Q: The target is a universal stress protein from an Acidobacteriota bacterium.

Target sequence: MKLLLAIDDSACSDVAIKAVEERPWPKGSEARIISVIDPPLSPTPQLMRVTNNQVDDLVQAVQLHYEAILKTAARRLNNGRSGPIRVTEVVKQGHASEEIIKEAEAWGADIIVIGSHGRRGFNRLWLGSVSQMVLNHAHCSVEIVKCQEEQV

Starting nanobody: QVQLVESGGGLVQAGGSLRLSCAASGFTLSDYYNHWYRQAPGKEREWVAAIKPGDGSTHYADSVKGRFTISRDNAKNTVYLQMNSLKPEDTAVYYCNVLNLRDRRPPFVYWGQGTQVTVSS

This is the structural model for those sequences.
């Protein structure tokens, strides 16, 4: 089985990682962990206004930040699972839901696993916008991992 | 002017401890991601630890987990890295940074100048 785990820097990502970590997967399964830089760091009106000489420093810092998030998640999935599941990592730039769906199709994911929220402090919506778009438009199974808005 | 100043580096024997400080001026540290990175000679810069804005939850690279502790003192506007059980492979220049990705203002980063940590066997 090929599972695509979509994470960001929100509290819900920890819950989604745990949900994948705690359960058995079929022998020979593969996990791919995706994170999307949204908005992208390529020349945007906002980045063009901020600085001309600090763009490279910013791009490096953002890439390192997302790489650290993914490496932490990948190591967490590999702990106590040596041998049964292969983990790969990918960072994309673009619209989060679009890039997640594109990666699922290109890689041939059987299931997308994603947290219910990426937004803090908005309890009236049971799904964040990225999760809702992925659920509605993905061509494979989607697992929404429900999380509470916690600051721990 | 926005500044980040690292201090507390030095020479220490294996098994020893050091506490690094990253003092900020010109902005409030707790509003942003605060990271520690390190770079050994001839290697790429490596992430070490992070403390999130607001709730202050902490995260660590596996190579330092259980040995290093990141913390923040909001009254002093300073981030710390307590490094225990130091190993020769911890030898590097340590950098702090501040990263804004989460508000509606343009993203930005500030890097400190770095402080040298040398662990002898």
């Amino acid at each position: 089985m090929k599972l695509l785990l979509a994470i960001d820097d929100s509290a819900c990502s920890d819950v989604a990682i745990k949900a994948v970590e705690e359960r058995p997967w079929p022998k020979g399964s593969e996990a791919r962990i995706i994170s999307v830089i949204d908005p992208p760091l390529s020349p945007t009106p906002q980045l063009m206004r901020v600085t001309n000489n600090q763009v490279d420093d910013l791009v490096q810092a953002v890439q390192l930040h997302y790489e650290a998030i993914l490496k932490t998640a990948a190591r967490r999935l590999n702990n106590g699972r040596s041998g049964p599941i292969r983990v790969t990592e990918v960072v994309k730039q673009g619209h989060a839901s679009e890039e997640i769906i594109k990666e699922a199709e290109a890689w041939g994911a059987d299931i997308i696993v994603i947290g219910s929220h990426g937004r803090r402090g908005f309890n009236r919506l049971w799904l964040g916008s990225v999760s809702q778009m992925v659920l509605n438009h993905a061509h494979c199974s989607v697992e929404i991992v429900k999380c509470q808005e916690e600051q721990v | 002017q926005v500044q980040l100043v690292e201090s507390g580096g030095g020479l220490v024997q294996a098994g020893g401890s050091l506490r690094l400080s990253c003092a900020a001026s010109g902005f409030t540290l707790s509003d942003y991601y605060n990271h520690w990175y390190r770079q050994a000679p001839g290697k790429e810069r490596e992430w070490v630890a992070a403390i999130k804005p607001g709730d202050g939850s902490t995260h660590y690279a596996d190579s330092v987990k259980g040995r290093f502790t990141i913390s923040r003192d909001n009254a002093k506007n300073t981030v710390y890295l307590q490094m225990n059980s130091l190993k020769p492979e911890d030898t590097a220049v340590y950098y702090c940074n501040v990263l804004n990705l989460r508000d509606r203002r343009p993203p930005f980063v500030y890097w400190g100048q770095g402080t040298q940590v040398t662990v002898s066997s």

A: All structures and binding effects discussed here are computed, and none is measured.

Q: Numbering each chain sequentially, what comes of changing the binder's Ser57 to Phe in CDR2 and Phe108 to Leu in CDR3? Ser57 has no lasting contact, and Phe108 grazes target Leu58.

A: Predicted binding is reduced, and the variant has no reliable placement on the target. Either replacement could be responsible. The starting design remains the template.

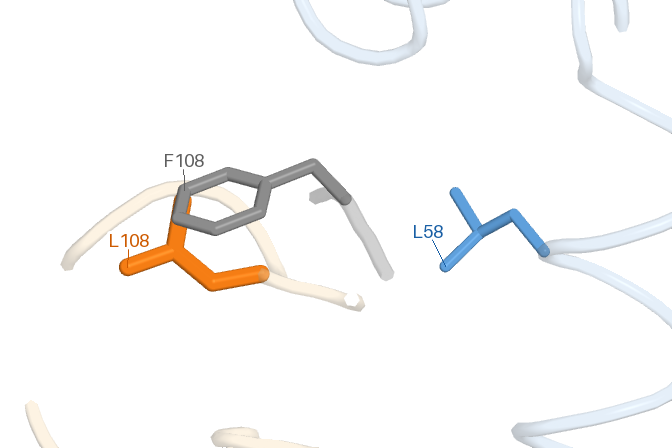
Phe108 to Leu near target Leu58, with the old side chain gray, the new one orange and target residues blue. Each close-up shows one of several predicted models, with close polar atoms joined by dashes; only those that persist from model to model count as bonds in the text.

Q: CDR1's Tyr33 hydrogen-bonds to target Asp9 and rests against Asp9 and His65. What about Tyr33 to Phe?

A: It ranks worse, with no dependable pose, and is set aside. Phenylalanine lacks the hydroxyl, which may help anchor this particular template.

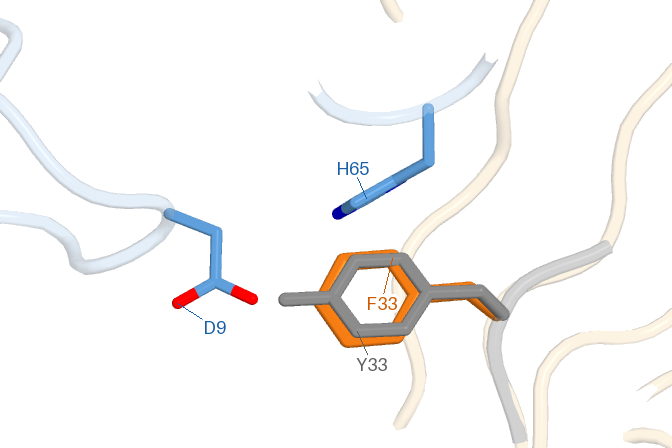
Tyr33 to Phe, overlaid on the earlier pose, with target Asp9 and His65.

Q: Arg102 in CDR3 makes no consistent contact. How does Arg102 to Trp fare?

A: Computed binding goes up, and this becomes the template. Trp102 lies against target Pro39, while binder Leu101 leaves target His65. Aromatic rings stack well on proline, which probably explains the gain.

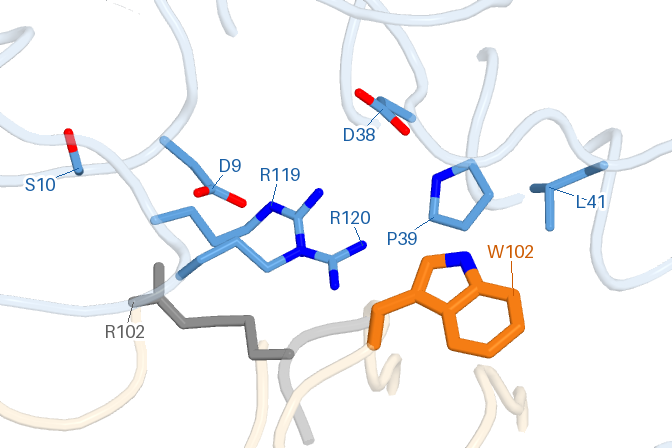
Arg102 to Trp among target residues including Asp38, Pro39 and Arg119.

Q: Its neighbor Leu101 now touches target Val62 and Tyr66. What does Leu101 to Tyr do?

A: The modelled interaction gets stronger, and the replacement is kept. The pose shifts, with Tyr101 hydrogen-bonding to the backbone of target Pro39 and Pro40 and contacting Pro39, Leu41, Leu58 and Val62. Binder Trp102 also reaches target His65 and Tyr66. Tyrosine seems suited to this spot, offering a ring for nonpolar side chains and a hydroxyl for exposed backbone.

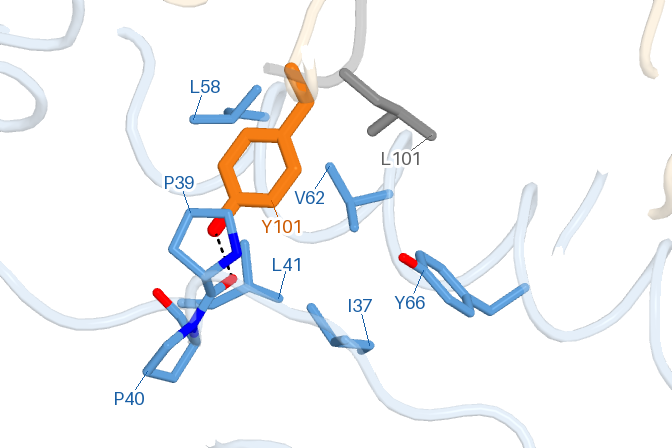
Leu101 to Tyr with target residues including Pro39, Pro40, Leu41 and Val62.

Q: And Asp103 to Arg? This CDR3 aspartate only brushes target Arg120.

A: Predicted binding is reduced, so Asp103 stays. Arg103 finds no steady partner, and binder Tyr101 and Trp102 rearrange their contacts. A positive charge may be unwelcome beside the target's arginine-bearing loop.

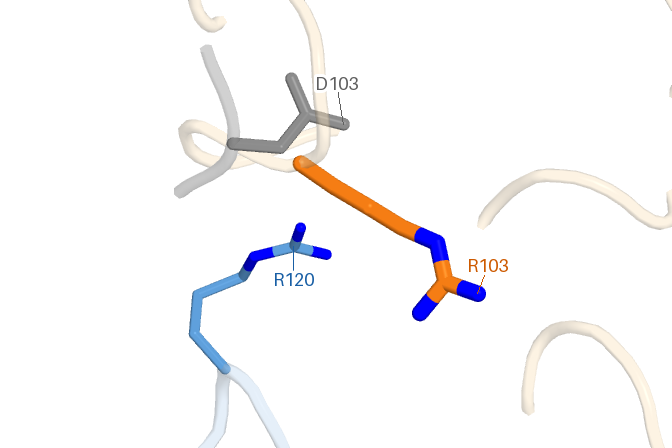
Asp103 to Arg near target Arg120.

Q: Arg105, also in CDR3, has no stable contact with the target. What follows from Arg105 to Leu?

A: Computed binding drops sharply, and no pose can be trusted. Direct contacts offer no explanation, and the template is retained.

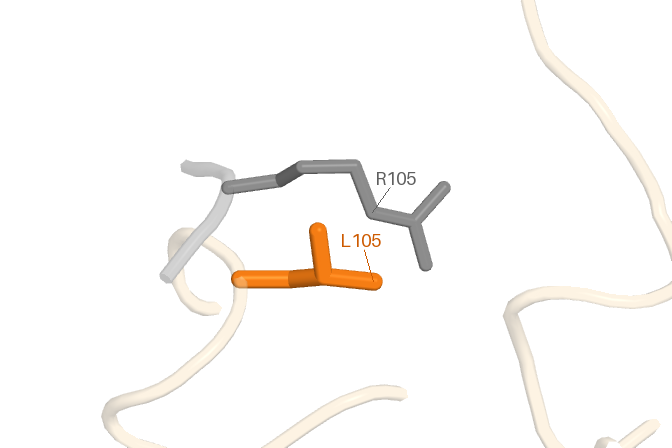
Arg105 to Leu, with no target residue near enough to draw.

Q: What about Arg105 to Asp at that same position?

A: This ranks worse and is not kept. Asp105 also stays clear of the target, but binder Pro107 loses target Val50 and binder Trp111 loses Gln60. Arginine may matter indirectly here, perhaps through the shape of CDR3.

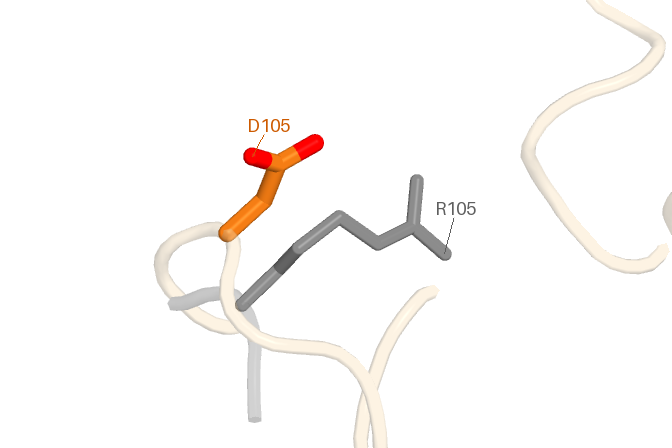
Arg105 to Asp, with no target residue within drawing range.

Q: Binder Tyr101 bonds to the target's Pro39 and Pro40 backbone amid nonpolar side chains. How does Tyr101 to Arg compare?

A: It is predicted to diminish binding greatly, leaving the placement uncertain. Arginine can donate hydrogen bonds, but its charge probably fits poorly beside target Leu41, Leu58 and Val62. Tyr101 stays.

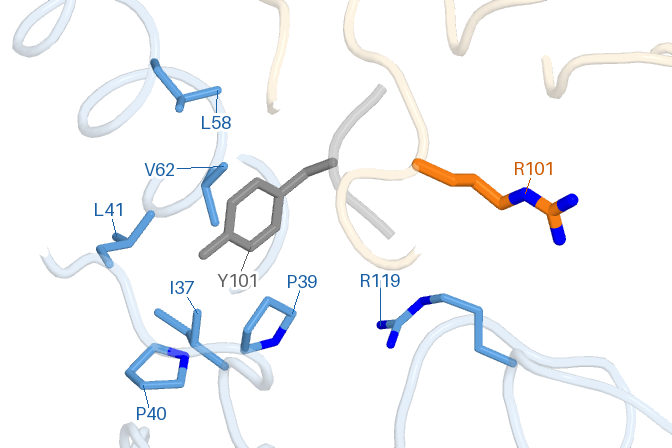
Tyr101 to Arg, overlaid on the earlier pose, with target residues including Pro39, Leu41 and Val62.

Q: CDR3's Val109 sits against Asp57 and Leu58 on a target helix. What happens with Val109 to Ala?

A: The modelled interaction gets weaker, so valine remains. Ala109 keeps only Leu58, and binder Pro107 loses target Val50. The smaller side chain likely covers too little of the helix.

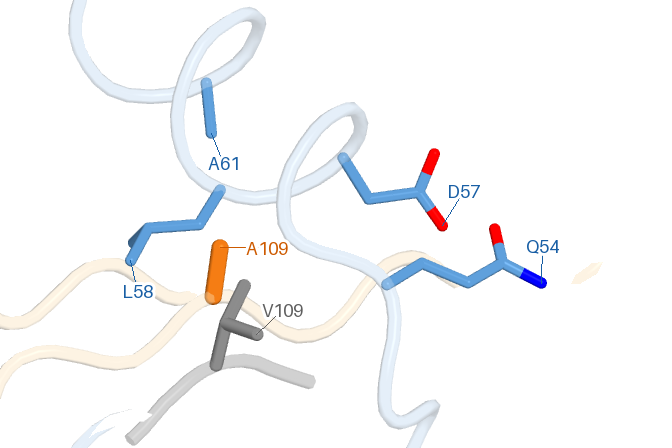
Val109 to Ala beside target Gln54, Asp57, Leu58 and Ala61.

Q: Lys52 in CDR2 hydrogen-bonds to the backbone of target Asp9. What is the effect of Lys52 to Arg?

A: The variant ranks far worse, lacks a credible pose and is dropped. The charge is the same, so arginine's broader tip may not fit where the compact amine does.

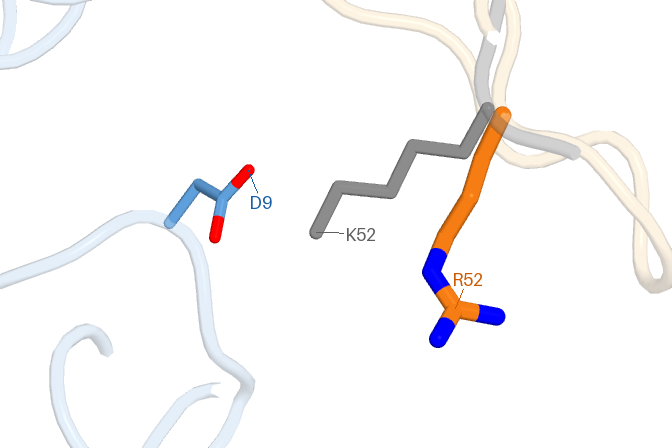
Lys52 to Arg, overlaid on the earlier pose, with target Asp9.

Q: CDR3's Leu99 contacts target Ala61 and Val62. What about Leu99 to Ile?

A: Predicted binding is improved, giving a new template. Ile99 keeps those contacts and adds target His65. The pose shifts: binder Lys52 forms a salt bridge with target Asp14 and binder His59 meets Thr72, although binder Tyr33 and Tyr101 give up some hydrogen bonding. Branching closer to the backbone may seat the nanobody better along the helix.

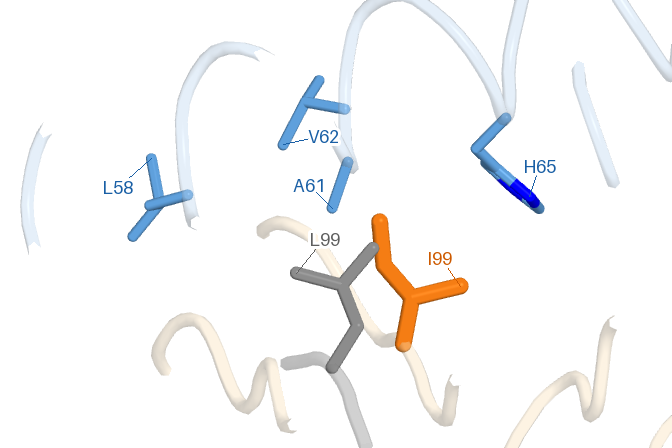
Leu99 to Ile with target Leu58, Ala61, Val62 and His65.

Q: Binder Tyr33 now bonds to the backbone of target Asp9 and touches Asp9 and His65, while CDR2's His59 rests on target Thr72. How do Tyr33 to Phe and His59 to Leu fare together?

A: The pair is predicted to boost binding, and both are carried forward. Phe33 contacts target Asp9, His65 and Ile69. Leu59 stays on Thr72, joined by framework Trp47. Nonpolar packing along the helix may be the reason, but neither replacement can be credited alone. Tyr33 to Phe ranked worse by itself earlier, so its effect may depend on the shifted pose or on Leu59.

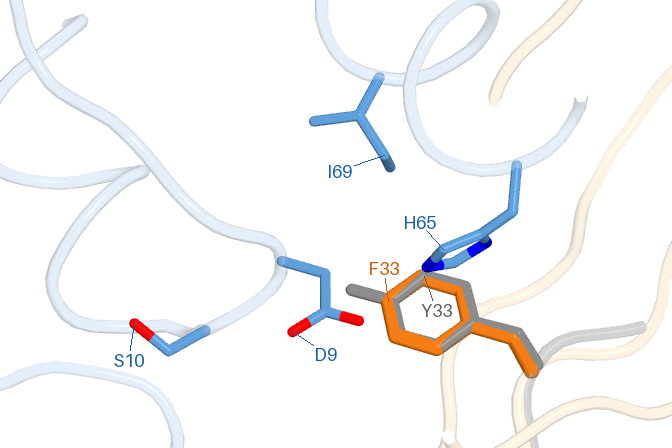
Tyr33 to Phe with target Asp9, Ser10, His65 and Ile69.

Q: Binder Asp103 now leans on target Arg119 and lies near the like charge of Asp9. What does Asp103 to Glu bring?

A: Computed binding goes down steeply, and the template stands. Glu103 only skims target Arg120, and binder Trp102 loses both Pro39 and its backbone hydrogen bond to Arg119. Since arginine also ranked worse here, aspartate's shortness may matter to the loop's fit.

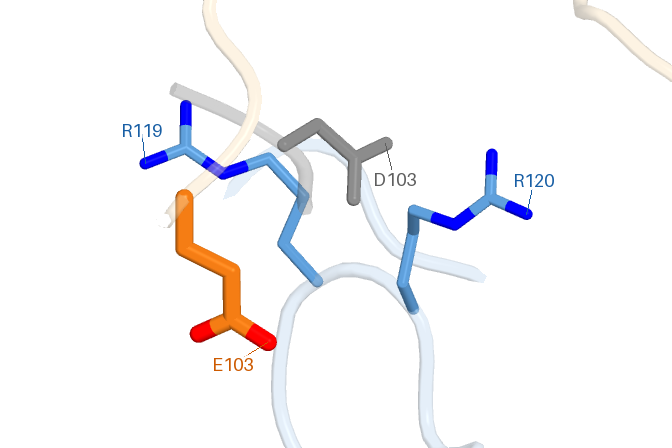
Asp103 to Glu, with the old binder overlaid on the new pose, near target Arg119 and Arg120.

Q: Pro106 in CDR3 has no regular contact. And Pro106 to Arg?

A: Predicted binding is greatly reduced, so proline stays. Arg106 gains no partner, while binder Tyr101 and Trp102 lose their backbone hydrogen bonds to target Arg119, and Trp102 leaves Pro39. Proline's rigidity probably helps hold the loop in position.

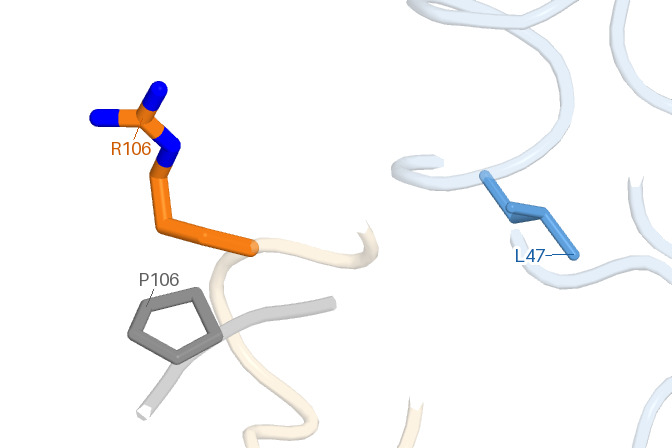
Pro106 to Arg near target Leu47.

Q: Binder Tyr101 currently touches target Ile37, Pro39, Leu41 and Val62, and hydrogen-bonds to Pro39, Pro40 and Arg119. What about Tyr101 to Leu?

A: The modelled interaction gets much weaker, and tyrosine is retained. Leu101 contacts target Val62, His65 and Tyr66 without those hydrogen bonds, and binder Arg104 loses target Arg120. Leucine apparently lacks the reach and polar tip needed to engage the proline loop.

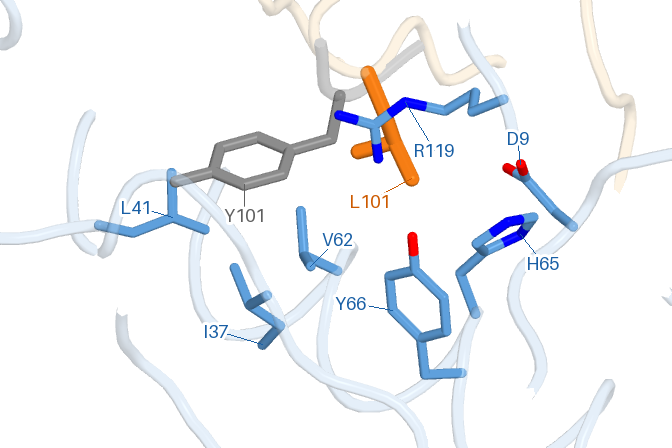
Tyr101 to Leu with target residues including Leu41, Val62, His65 and Tyr66.

Q: Binder Phe108 has no persistent contact in this template. How does Phe108 to Tyr rank?

A: It ranks far worse and is discarded. Tyr108 makes no steady contact either, yet binder Trp102 loses target Pro39, and binder Tyr101 loses its backbone bond to Arg119. The added hydroxyl may disturb how CDR3 folds.

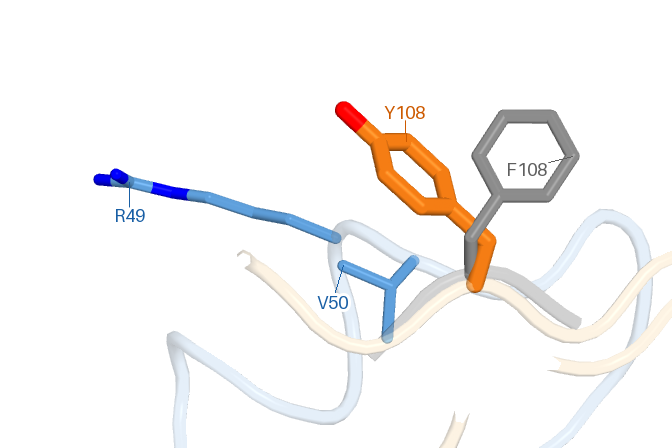
Phe108 to Tyr near target Arg49 and Val50.

Q: Binder Val109 now rests on target Leu58. What comes of Val109 to Thr?

A: Computed binding falls a long way, with no convincing pose, so Val109 stays. Threonine is close in shape but swaps a methyl for a hydroxyl. Together with the alanine result, this suggests that both size and nonpolar character count.

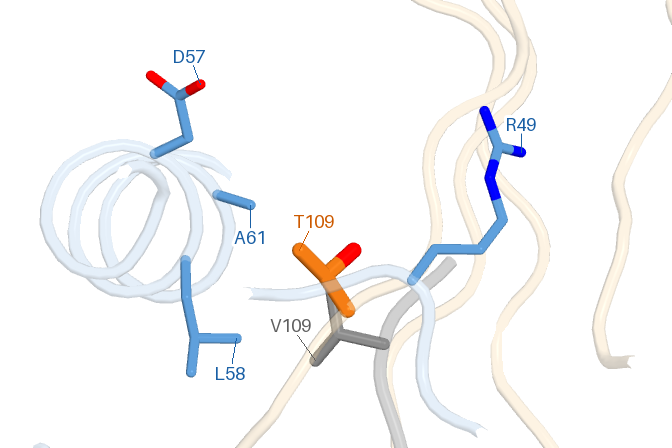
Val109 to Thr with target Arg49, Asp57, Leu58 and Ala61.

Q: What about Phe108 to Trp, where the binder's phenylalanine has no steady target partner?

A: It is predicted to diminish binding severely, and no reliable placement emerges, so it is not kept. The contacts do not explain this, though a larger ring could crowd the loop.

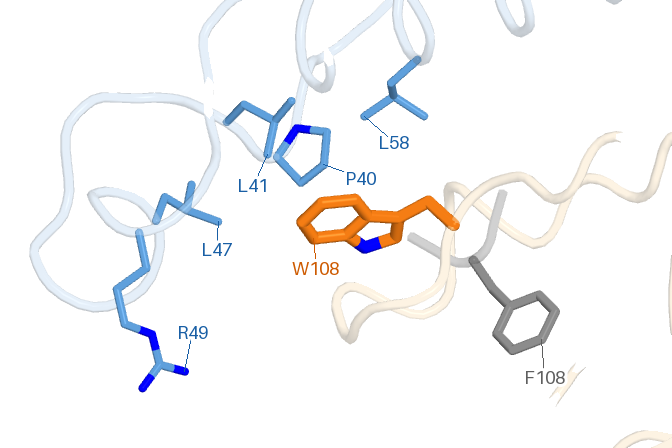
Phe108 to Trp near target Pro40, Leu41, Leu47, Arg49 and Leu58.

Q: Which design is best overall?

A: The template carrying Tyr33 to Phe, His59 to Leu, Leu99 to Ile, Leu101 to Tyr and Arg102 to Trp. It ranks far better than the start, and its interface is predicted with confidence.

Final sequence: QVQLVESGGGLVQAGGSLRLSCAASGFTLSDYFNHWYRQAPGKEREWVAAIKPGDGSTLYADSVKGRFTISRDNAKNTVYLQMNSLKPEDTAVYYCNVINYWDRRPPFVYWGQGTQVTVSS

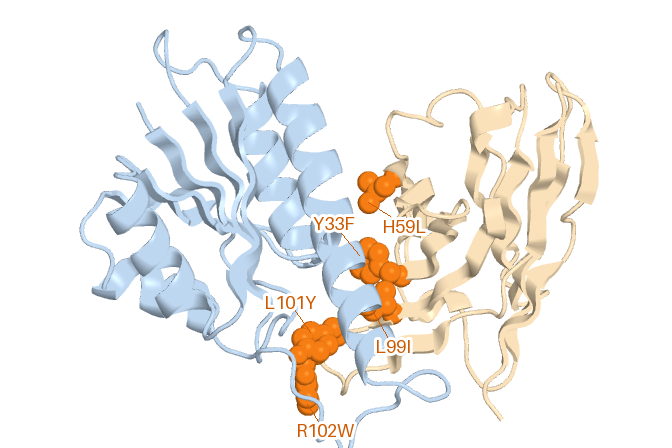
The final complex, with the target pale blue, the binder pale orange and side chains that differ from the start as orange spheres.

Q: What does this target want from a binder?

A: The predictions favor nonpolar cover along the target helix from Leu58 to Thr72. The binder supplies Val109 against Leu58, Ile99 against Ala61, Val62 and His65, Phe33 against His65 and Ile69, and Leu59 with Trp47 against Thr72, though Phe33 and Leu59 are supported only as a pair. Binder His35, Tyr37 and Trp111 extend this surface.

At the target's Pro39 loop, they favor aromatics: Tyr101 for packing and backbone hydrogen bonds, and Trp102 against the proline. Both also bond to target Arg119 through the backbone. Salt bridges join binder Lys52 to target Asp14 and binder Asp62 to target Arg75.

They disfavor arginine at binder position 52, leucine or arginine at 101, longer charged side chains at 103, and smaller or polar ones at 109. They also favor keeping binder Arg105, Pro106 and Phe108, which make no steady target contact but may support the shape of CDR3.